Tuning a nanobody against a Xanthomonadaceae transcriptional regulator

The site on this transcriptional regulator from Xanthomonadaceae posed a mixed chemical problem. Its largely helical surface offered alanine, leucine, valine and phenylalanine alongside arginines and acidic residues. A binder had to cover the nonpolar groups while leaving the charged ones with either water or a suitable partner.

Target sequence: MDAIKRAIESVGNASELARRLGVVPMTITQWKRRKQIPAERCLEVEAITGISRHDLRPDVFGPAPAKKPKPAQSEAA

Starting nanobody (VHH): QVQLVESGGSLVQPGGSLRLSCAASGRTSSIDLMGWFRQAPGKEREFVAAIYWSGGTTNYADSAKGRFTLSRDNTKNTVYLQMNSLKPDDTAVYYCAANVRSVVGGREEYKFYWGQGTQVTVSS

In silico complex, binder last:
Amino acid sequence: MDAIKRAIESVGNASELARRLGVVPMTITQWKRRKQIPAERCLEVEAITGISRHDLRPDVFGPAPAKKPKPAQSEAA
Amino acid sequence: QVQLVESGGSLVQPGGSLRLSCAASGRTSSIDLMGWFRQAPGKEREFVAAIYWSGGTTNYADSAKGRFTLSRDNTKNTVYLQMNSLKPDDTAVYYCAANVRSVVGGREEYKFYWGQGTQVTVSS
């Protein structure tokens, strides 16, 4: 299942995702057809849906880190 | 709030080289990812290359691999795109872009910022 479809399903449907992003539903339809979300929208989509920018645009953001560095946590050290 | 200023765009001949620079100002300590996109006339904007501010991992579009090199200078909040073996297909406006974390009231938000663009023209 591609990341765009997962993002849509996480909020219910394309119209709801469009509403949350402040775009018209046709914008979401175009992203689905191109199988690509604009890079500048990936972080908003991640914040809304939980679908990682690394899944949405791996070409831009790369693969997900194996483990996120813990810059604000020192418990493991 | 981050401002991005590109420079270095020029007219070059096929096979030539060009170095683009992008300087970031404002809340630059919050930069997550910084890099370059491009948009040719009548085409969708496309990714070129980006580098993570922490760790320095670099990602390149297939069209850039082997020809373009992205580097950074953290002390100047600047990235450089060295473009070699330029082809007419590389003609585009090149936009600097940065993904920036905003921490306001304990909430993390990310915003993508764009520069105004610099024109690269590869023509004989």
């Amino acid at each position: 299942m591609d990341a765009i479809k997962r993002a849509i399903e996480s909020v219910g449907n394309a119209s709801e995702l469009a509403r949350r992003l402040g775009v018209v539903p046709m914008t979401i339809t175009q992203w689905k057809r191109r199988k690509q979300i604009p890079a500048e929208r990936c972080l908003e989509v991640e914040a809304i849906t939980g679908i990682s920018r690394h899944d949405l645009r791996p070409d831009v953001f790369g693969p997900a880190p194996a483990k996120k560095p813990k810059p604000a946590q020192s418990e493991a050290a | 709030q981050v401002q991005l200023v590109e420079s270095g765009g020029s007219l070059v001949q096929p096979g030539g080289s060009l170095r683009l620079s992008c300087a970031a100002s404002g809340r630059t300590s919050s930069i997550d990812l910084m890099g370059w996109f491009r948009q040719a006339p009548g085409k969708e904007r496309e990714f070129v290359a980006a580098i993570y501010w922490s760790g320095g991992t670099t990602n390149y579009a297939d069209s850039a691999k082997g020809r373009f090199t992205l580097s950074r200078d953290n002390t100047k909040n600047t990235v450089y795109l060295q473009m070699n073996s330029l082809k007419p297909d590389d003609t585009a406006v090149y936009y600097c872009a940065a993904n920036v974390r905003s921490v306001v009231g304990g909430r993390e938000e990310y915003k993508f910022y764009w520069g105004q663009g610099t024109q690269v023209t590869v023509s004989s």

All structures and effects on binding described here were computed, not measured. Residues are numbered sequentially along each chain, without an antibody numbering scheme.

In the starting model, the binder's Leu33, Phe37, Phe47, Tyr52, Tyr110 and Phe112 covered a patch formed by the target's Ala39, Glu40, Leu43, Asp59, Val60 and Phe61. Binder Tyr52 and Asn59 made hydrogen bonds to the target backbone, while binder Glu44 and Arg45 formed salt bridges with target Arg34 and Glu40, respectively. A script chose each mutation and applied it to the best design so far, called the incumbent.

Design 1. For tyrosine 110 to aspartate, in CDR3, the prediction was that binding went sharply down. The tyrosine had rested against target Leu43, whereas the mutant could not be placed reliably on the target. Trading a broad ring for a short, charged side chain probably removed useful cover from the leucine. The starting design remained the incumbent.

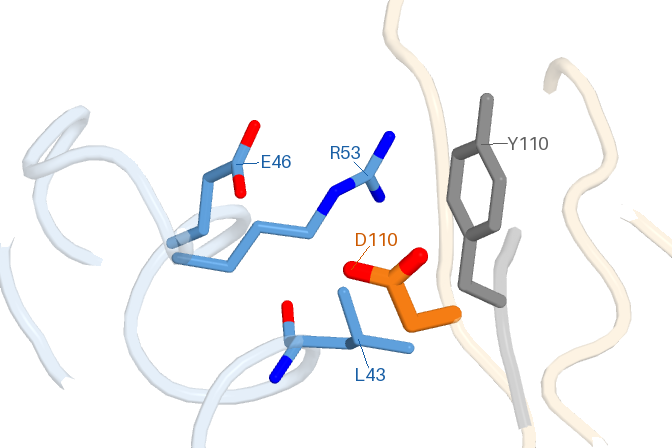
Tyrosine 110 (gray) to aspartate (orange), overlaid on the earlier design's pose, with target Leu43, Glu46 and Arg53 in blue. Throughout, dashed lines are the polar contacts of just the one model drawn; some don't hold up in repeat predictions, and the text doesn't count them.

Design 2. The next mutation was asparagine 99 to valine, in CDR3, and predicted binding improved greatly. Asparagine had only grazed target Leu43 and Phe61, but valine settled against Leu43. Its neighbours also gained contacts, binder Tyr110 with target Arg53 and binder Phe112 with target Leu43. A compact nonpolar side chain likely suited this spot better than an amide, which needs hydrogen-bond partners when it leaves water. This design became the incumbent, and Val99 was carried forward.

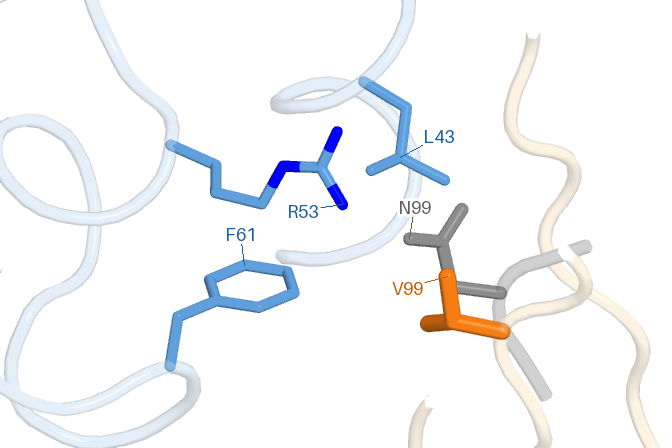
Asparagine 99 to valine, with target Leu43, Arg53 and Phe61.

Design 3. The binder was changed by mutating phenylalanine 112 to aspartate, in CDR3, and what followed was a severe impairment of modelled binding. The ring had lain across target Ala39, Glu40 and Leu43. With aspartate, no dependable arrangement of the complex emerged. Plausibly, the mutation both emptied a nonpolar contact and brought a negative charge near target Glu40. Phe112 stayed.

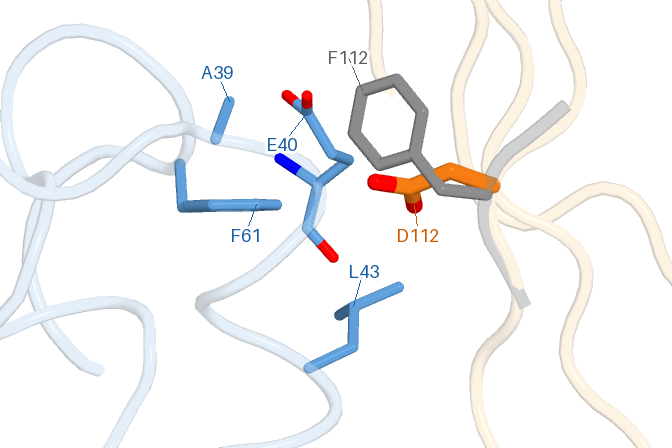
Phenylalanine 112 to aspartate, overlaid on the earlier design's pose, with target Ala39, Glu40, Leu43 and Phe61.

Design 4. The arginine 101 to histidine variant was assessed, and the computed effect was inconsequential. Neither side chain at this CDR3 position kept a lasting contact with the target, so there was apparently little to gain or lose. A residue can belong to a binding loop without being part of the interface. The incumbent was kept.

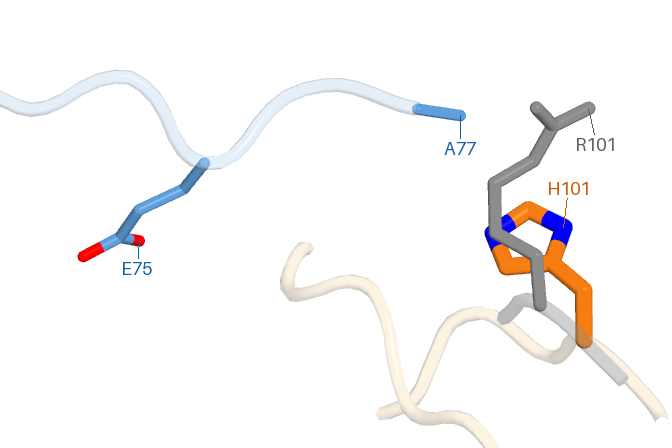
Arginine 101 to histidine, with target Glu75 and Ala77.

Design 5. Carrying tyrosine 110 to histidine, the binder was predicted to interact more weakly than the incumbent did. Histidine preserved the contacts with target Leu43 and Arg53 and even added a hydrogen bond to Arg53. Its smaller, more polar ring may have covered those side chains less well. An added hydrogen bond need not be a net gain, because both partners give up bonds to water to form it. Tyr110 was retained.

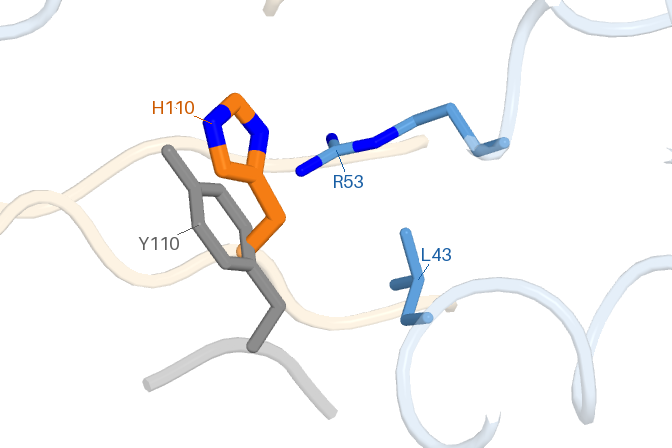
Tyrosine 110 to histidine, with target Leu43 and Arg53.

Design 6. Tyrosine 52 to leucine, in CDR2, was evaluated for its effect on binding, and the prediction was unfavorable. Tyrosine had both leaned on target Phe61 and hydrogen-bonded to its backbone. Leucine kept the nonpolar contact but had no side-chain group able to make the bond. Binder Phe112 picked up a contact with Phe61, which seemingly did not compensate. The mutation was dropped.

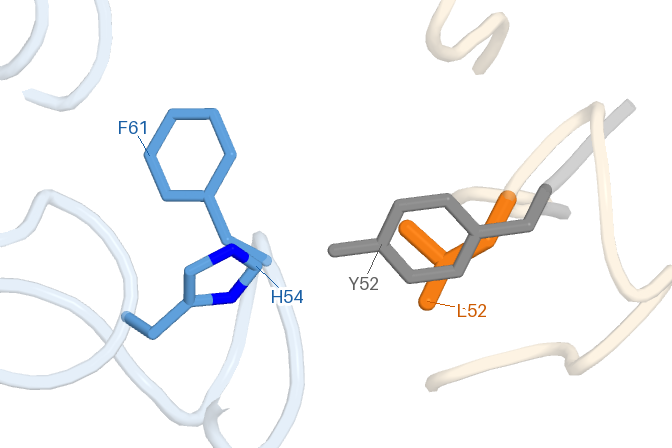
Tyrosine 52 to leucine, with target His54 and Phe61.

Design 7. For glycine 106 to phenylalanine, in CDR3, predicted binding was essentially flat. Glycine had made no persistent contact with the target, and the much larger ring found none either. Added hydrophobic surface generally helps only when it has something to lie against. The incumbent stood.

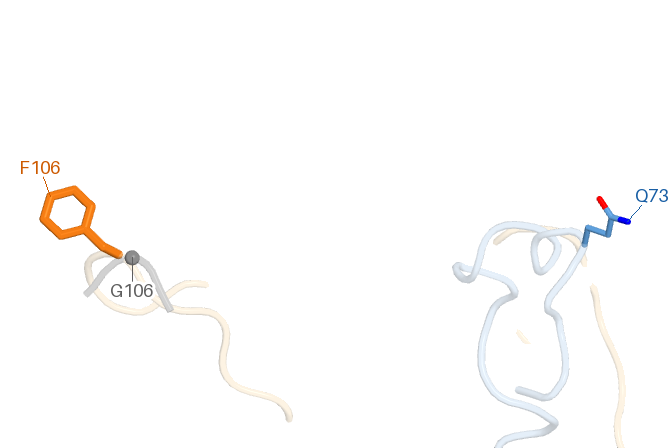
Glycine 106 to phenylalanine, with target Gln73.

Design 8. Next came tyrosine 110 to arginine, and modelled binding worsened greatly. Arginine still reached target Leu43 and Arg53, but it put its own positive charge close to that of Arg53, making repulsion a likely cause. Charge could not be the whole story at this position, since aspartate had also fared badly. Together with the histidine result, this suggested a preference for a large, neutral aromatic ring. Tyr110 stayed.

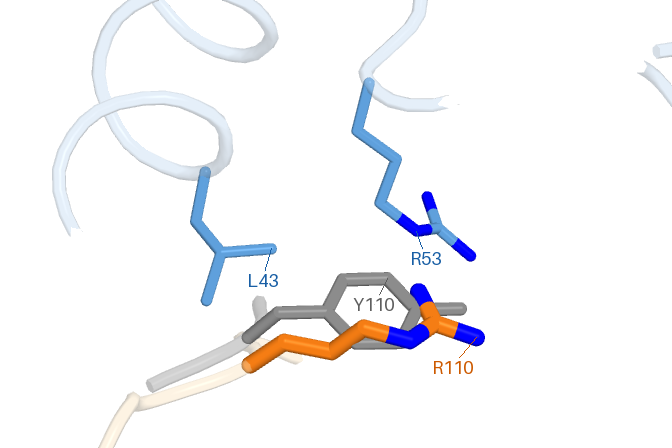
Tyrosine 110 to arginine, with target Leu43 and Arg53.

Design 9. Changing aspartate 32 to histidine, in CDR1, brought a large impairment in predicted binding. Aspartate had made only glancing contact with target Arg53, yet the mutant had no trustworthy placement on the target. So slight a contact hardly explained the loss. One possibility was that the negative charge mattered, since attraction to an arginine can act without close packing. Asp32 was kept.

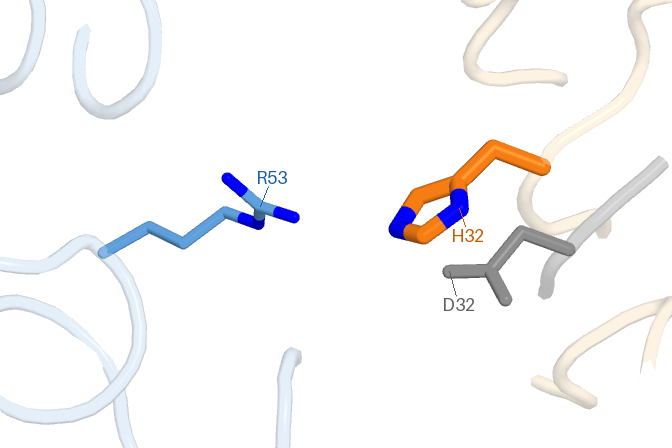
Aspartate 32 to histidine, with target Arg53.

Design 10. When valine 99 to histidine was assessed, the computed verdict was strongly detrimental. Histidine touched target Phe61 as well as Leu43, and binder Phe112 also gained Phe61. However, binder Tyr110 lost its contact with target Arg53, binder Phe112 with target Leu43, and binder Trp114 with target Glu40. The bulkier, more polar ring appeared to unsettle neighbours that valine had accommodated. Val99 remained.

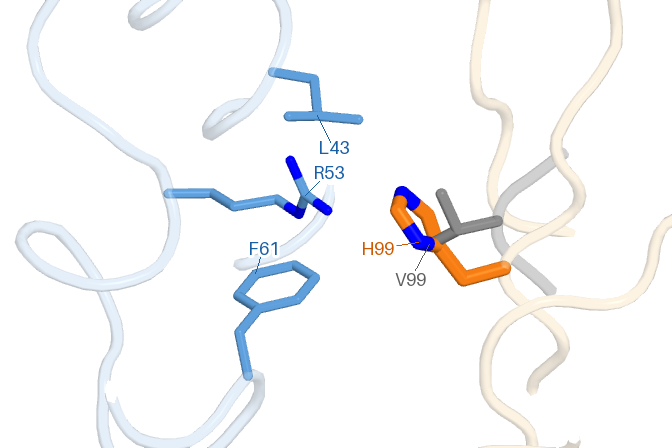
Valine 99 to histidine, with target Leu43, Arg53 and Phe61.

Design 11. With aspartate 32 mutated to glycine, the binder was expected to hold the target far more weakly than the incumbent did. The side chain that had brushed target Arg53 was gone, and the binding geometry became uncertain. Glycine may have loosened CDR1, but lost negative charge was the simpler inference because it also fitted the histidine result at this position. The mutation was discarded.

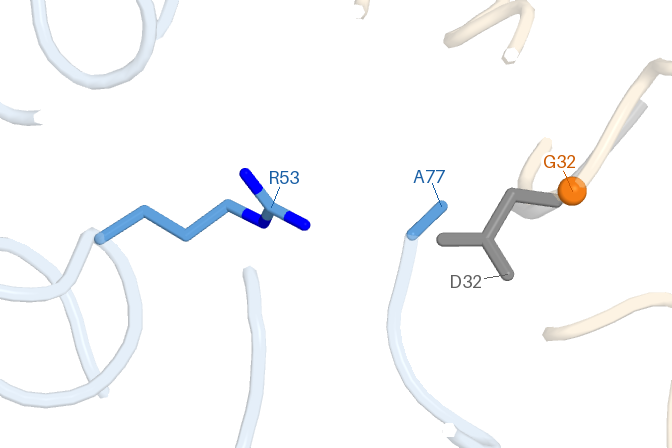
Aspartate 32 to glycine, with target Arg53 and Ala77.

Design 12. Aspartate 32 to glutamine was evaluated, and its predicted effect on binding was unfavorable. Glutamine formed a hydrogen bond to target Arg53, which aspartate had only skimmed, and the setback was smaller than with histidine or glycine. A neutral hydrogen-bonding group thus seemed to replace only part of what the carboxylate supplied. The incumbent kept Asp32.

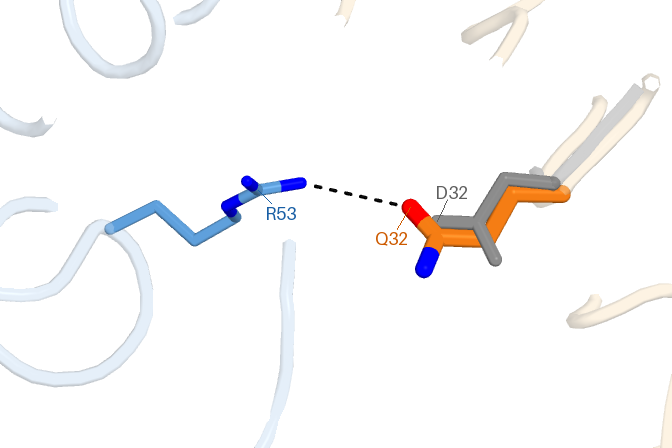
Aspartate 32 to glutamine, with target Arg53.

Design 13. For asparagine 59 to valine, in CDR2, computed binding went steeply down. The binder's asparagine had hydrogen-bonded to the backbone of target Val60, which a valine side chain cannot do, and the mutant yielded no convincing complex. The same exchange had helped at position 99, but here the amide had a partner and probably helped to position the binder. Asn59 was retained.

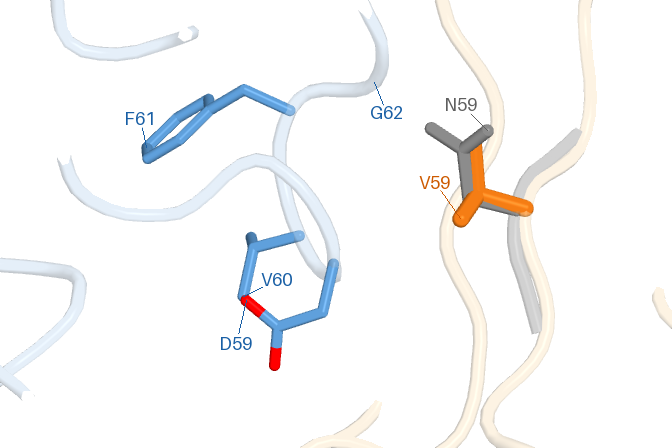
Asparagine 59 to valine, overlaid on the earlier design's pose, with target Asp59, Val60, Phe61 and Gly62.

Design 14. The mutation here was tyrosine 52 to phenylalanine, and predicted binding worsened severely. Removing only the hydroxyl left the ring against target Phe61 but abolished the hydrogen bond to its backbone, while binder Phe112 again gained contact with Phe61. Both replacements at position 52 therefore pointed to that bond as important. The contacts did not explain why phenylalanine fared worse than leucine. Tyr52 stayed.

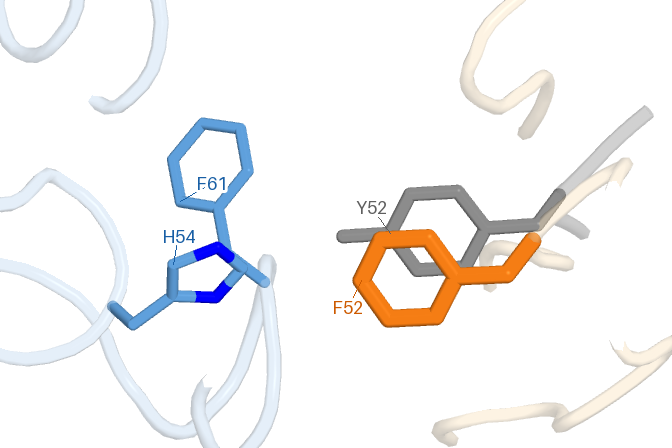
Tyrosine 52 to phenylalanine, with target His54 and Phe61.

Design 15. The binder was changed by mutating phenylalanine 112 to tryptophan, and an enhancement of modelled binding followed. Tryptophan kept the contacts with target Ala39, Glu40 and Leu43, extended to Phe61, and hydrogen-bonded to the backbone of Ala39. Its indole offers a wider face than phenylalanine as well as an NH donor. These gains apparently outweighed a lost contact between binder Phe37 and target Val60. This design became the incumbent, carrying both Val99 and Trp112.

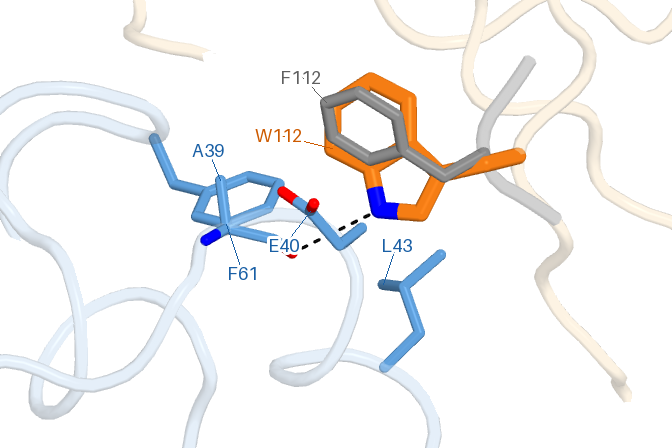
Phenylalanine 112 to tryptophan, with target Ala39, Glu40, Leu43 and Phe61.

Design 16. The serine 29 to aspartate variant was assessed, and the change was inconsequential for predicted binding. Neither residue at this CDR1 position engaged the target consistently. The apparent value of a negative charge at position 32 thus seemed to depend on where it sat in the loop. The mutation was not adopted.

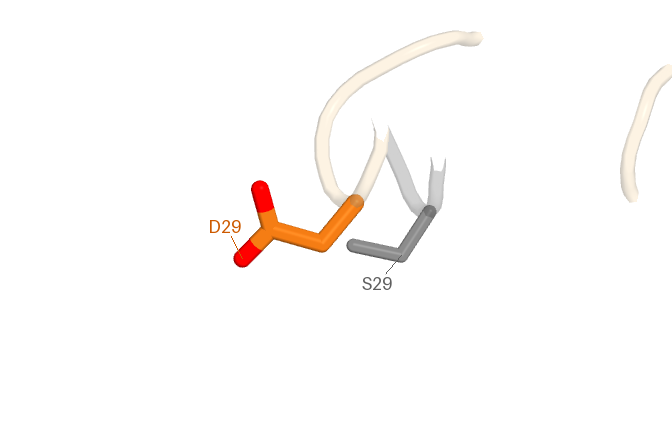
Serine 29 to aspartate, with no target residue near enough to be drawn.

The best design overall was design 15, which combined asparagine 99 to valine with phenylalanine 112 to tryptophan. Its predicted binding was far better than that of the starting nanobody, although its interface was modelled with only moderate confidence.

Final sequence: QVQLVESGGSLVQPGGSLRLSCAASGRTSSIDLMGWFRQAPGKEREFVAAIYWSGGTTNYADSAKGRFTLSRDNTKNTVYLQMNSLKPDDTAVYYCAAVVRSVVGGREEYKWYWGQGTQVTVSS

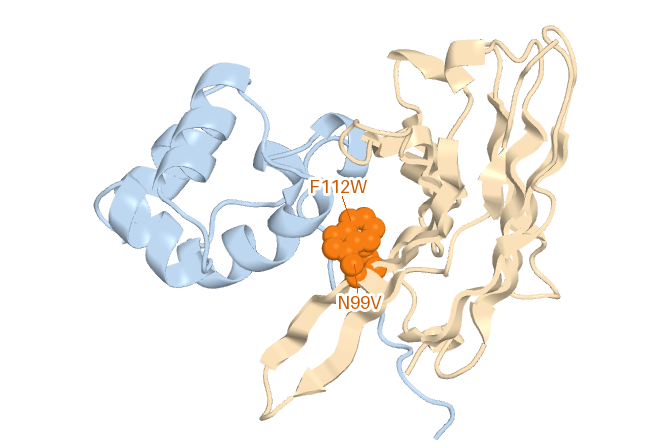
The whole final complex, with the target in pale blue, the binder in pale orange and the side chains that differ from the start as orange spheres.

The predictions favored a binder that surrounded target Leu43 with well-fitted, uncharged CDR3 side chains. That meant a compact nonpolar valine at position 99, a large aromatic tyrosine at 110 that also lay against target Arg53, and a tryptophan at 112 that spanned the patch and bonded to the backbone of target Ala39.

They also favored precisely placed polar groups. Binder Tyr52 and Asn59 supplied hydrogen bonds to the backbone of target Phe61 and Val60, respectively, and binder Asp32 formed a salt bridge with target Arg53 in the final model. The binder's Leu33, Phe37 and Phe47 completed the nonpolar cover, and its Glu44 paired with target Arg34, though none of these four was tested by mutation.

Changes at binder positions 29, 101 and 106 made little difference. The predictions argued against charge or a smaller ring at 110, an acid at 112, a polar or bulky residue such as histidine at 99, removal of the negative charge at 32, and any side chain at 52 or 59 that gave up its hydrogen bond to the target backbone.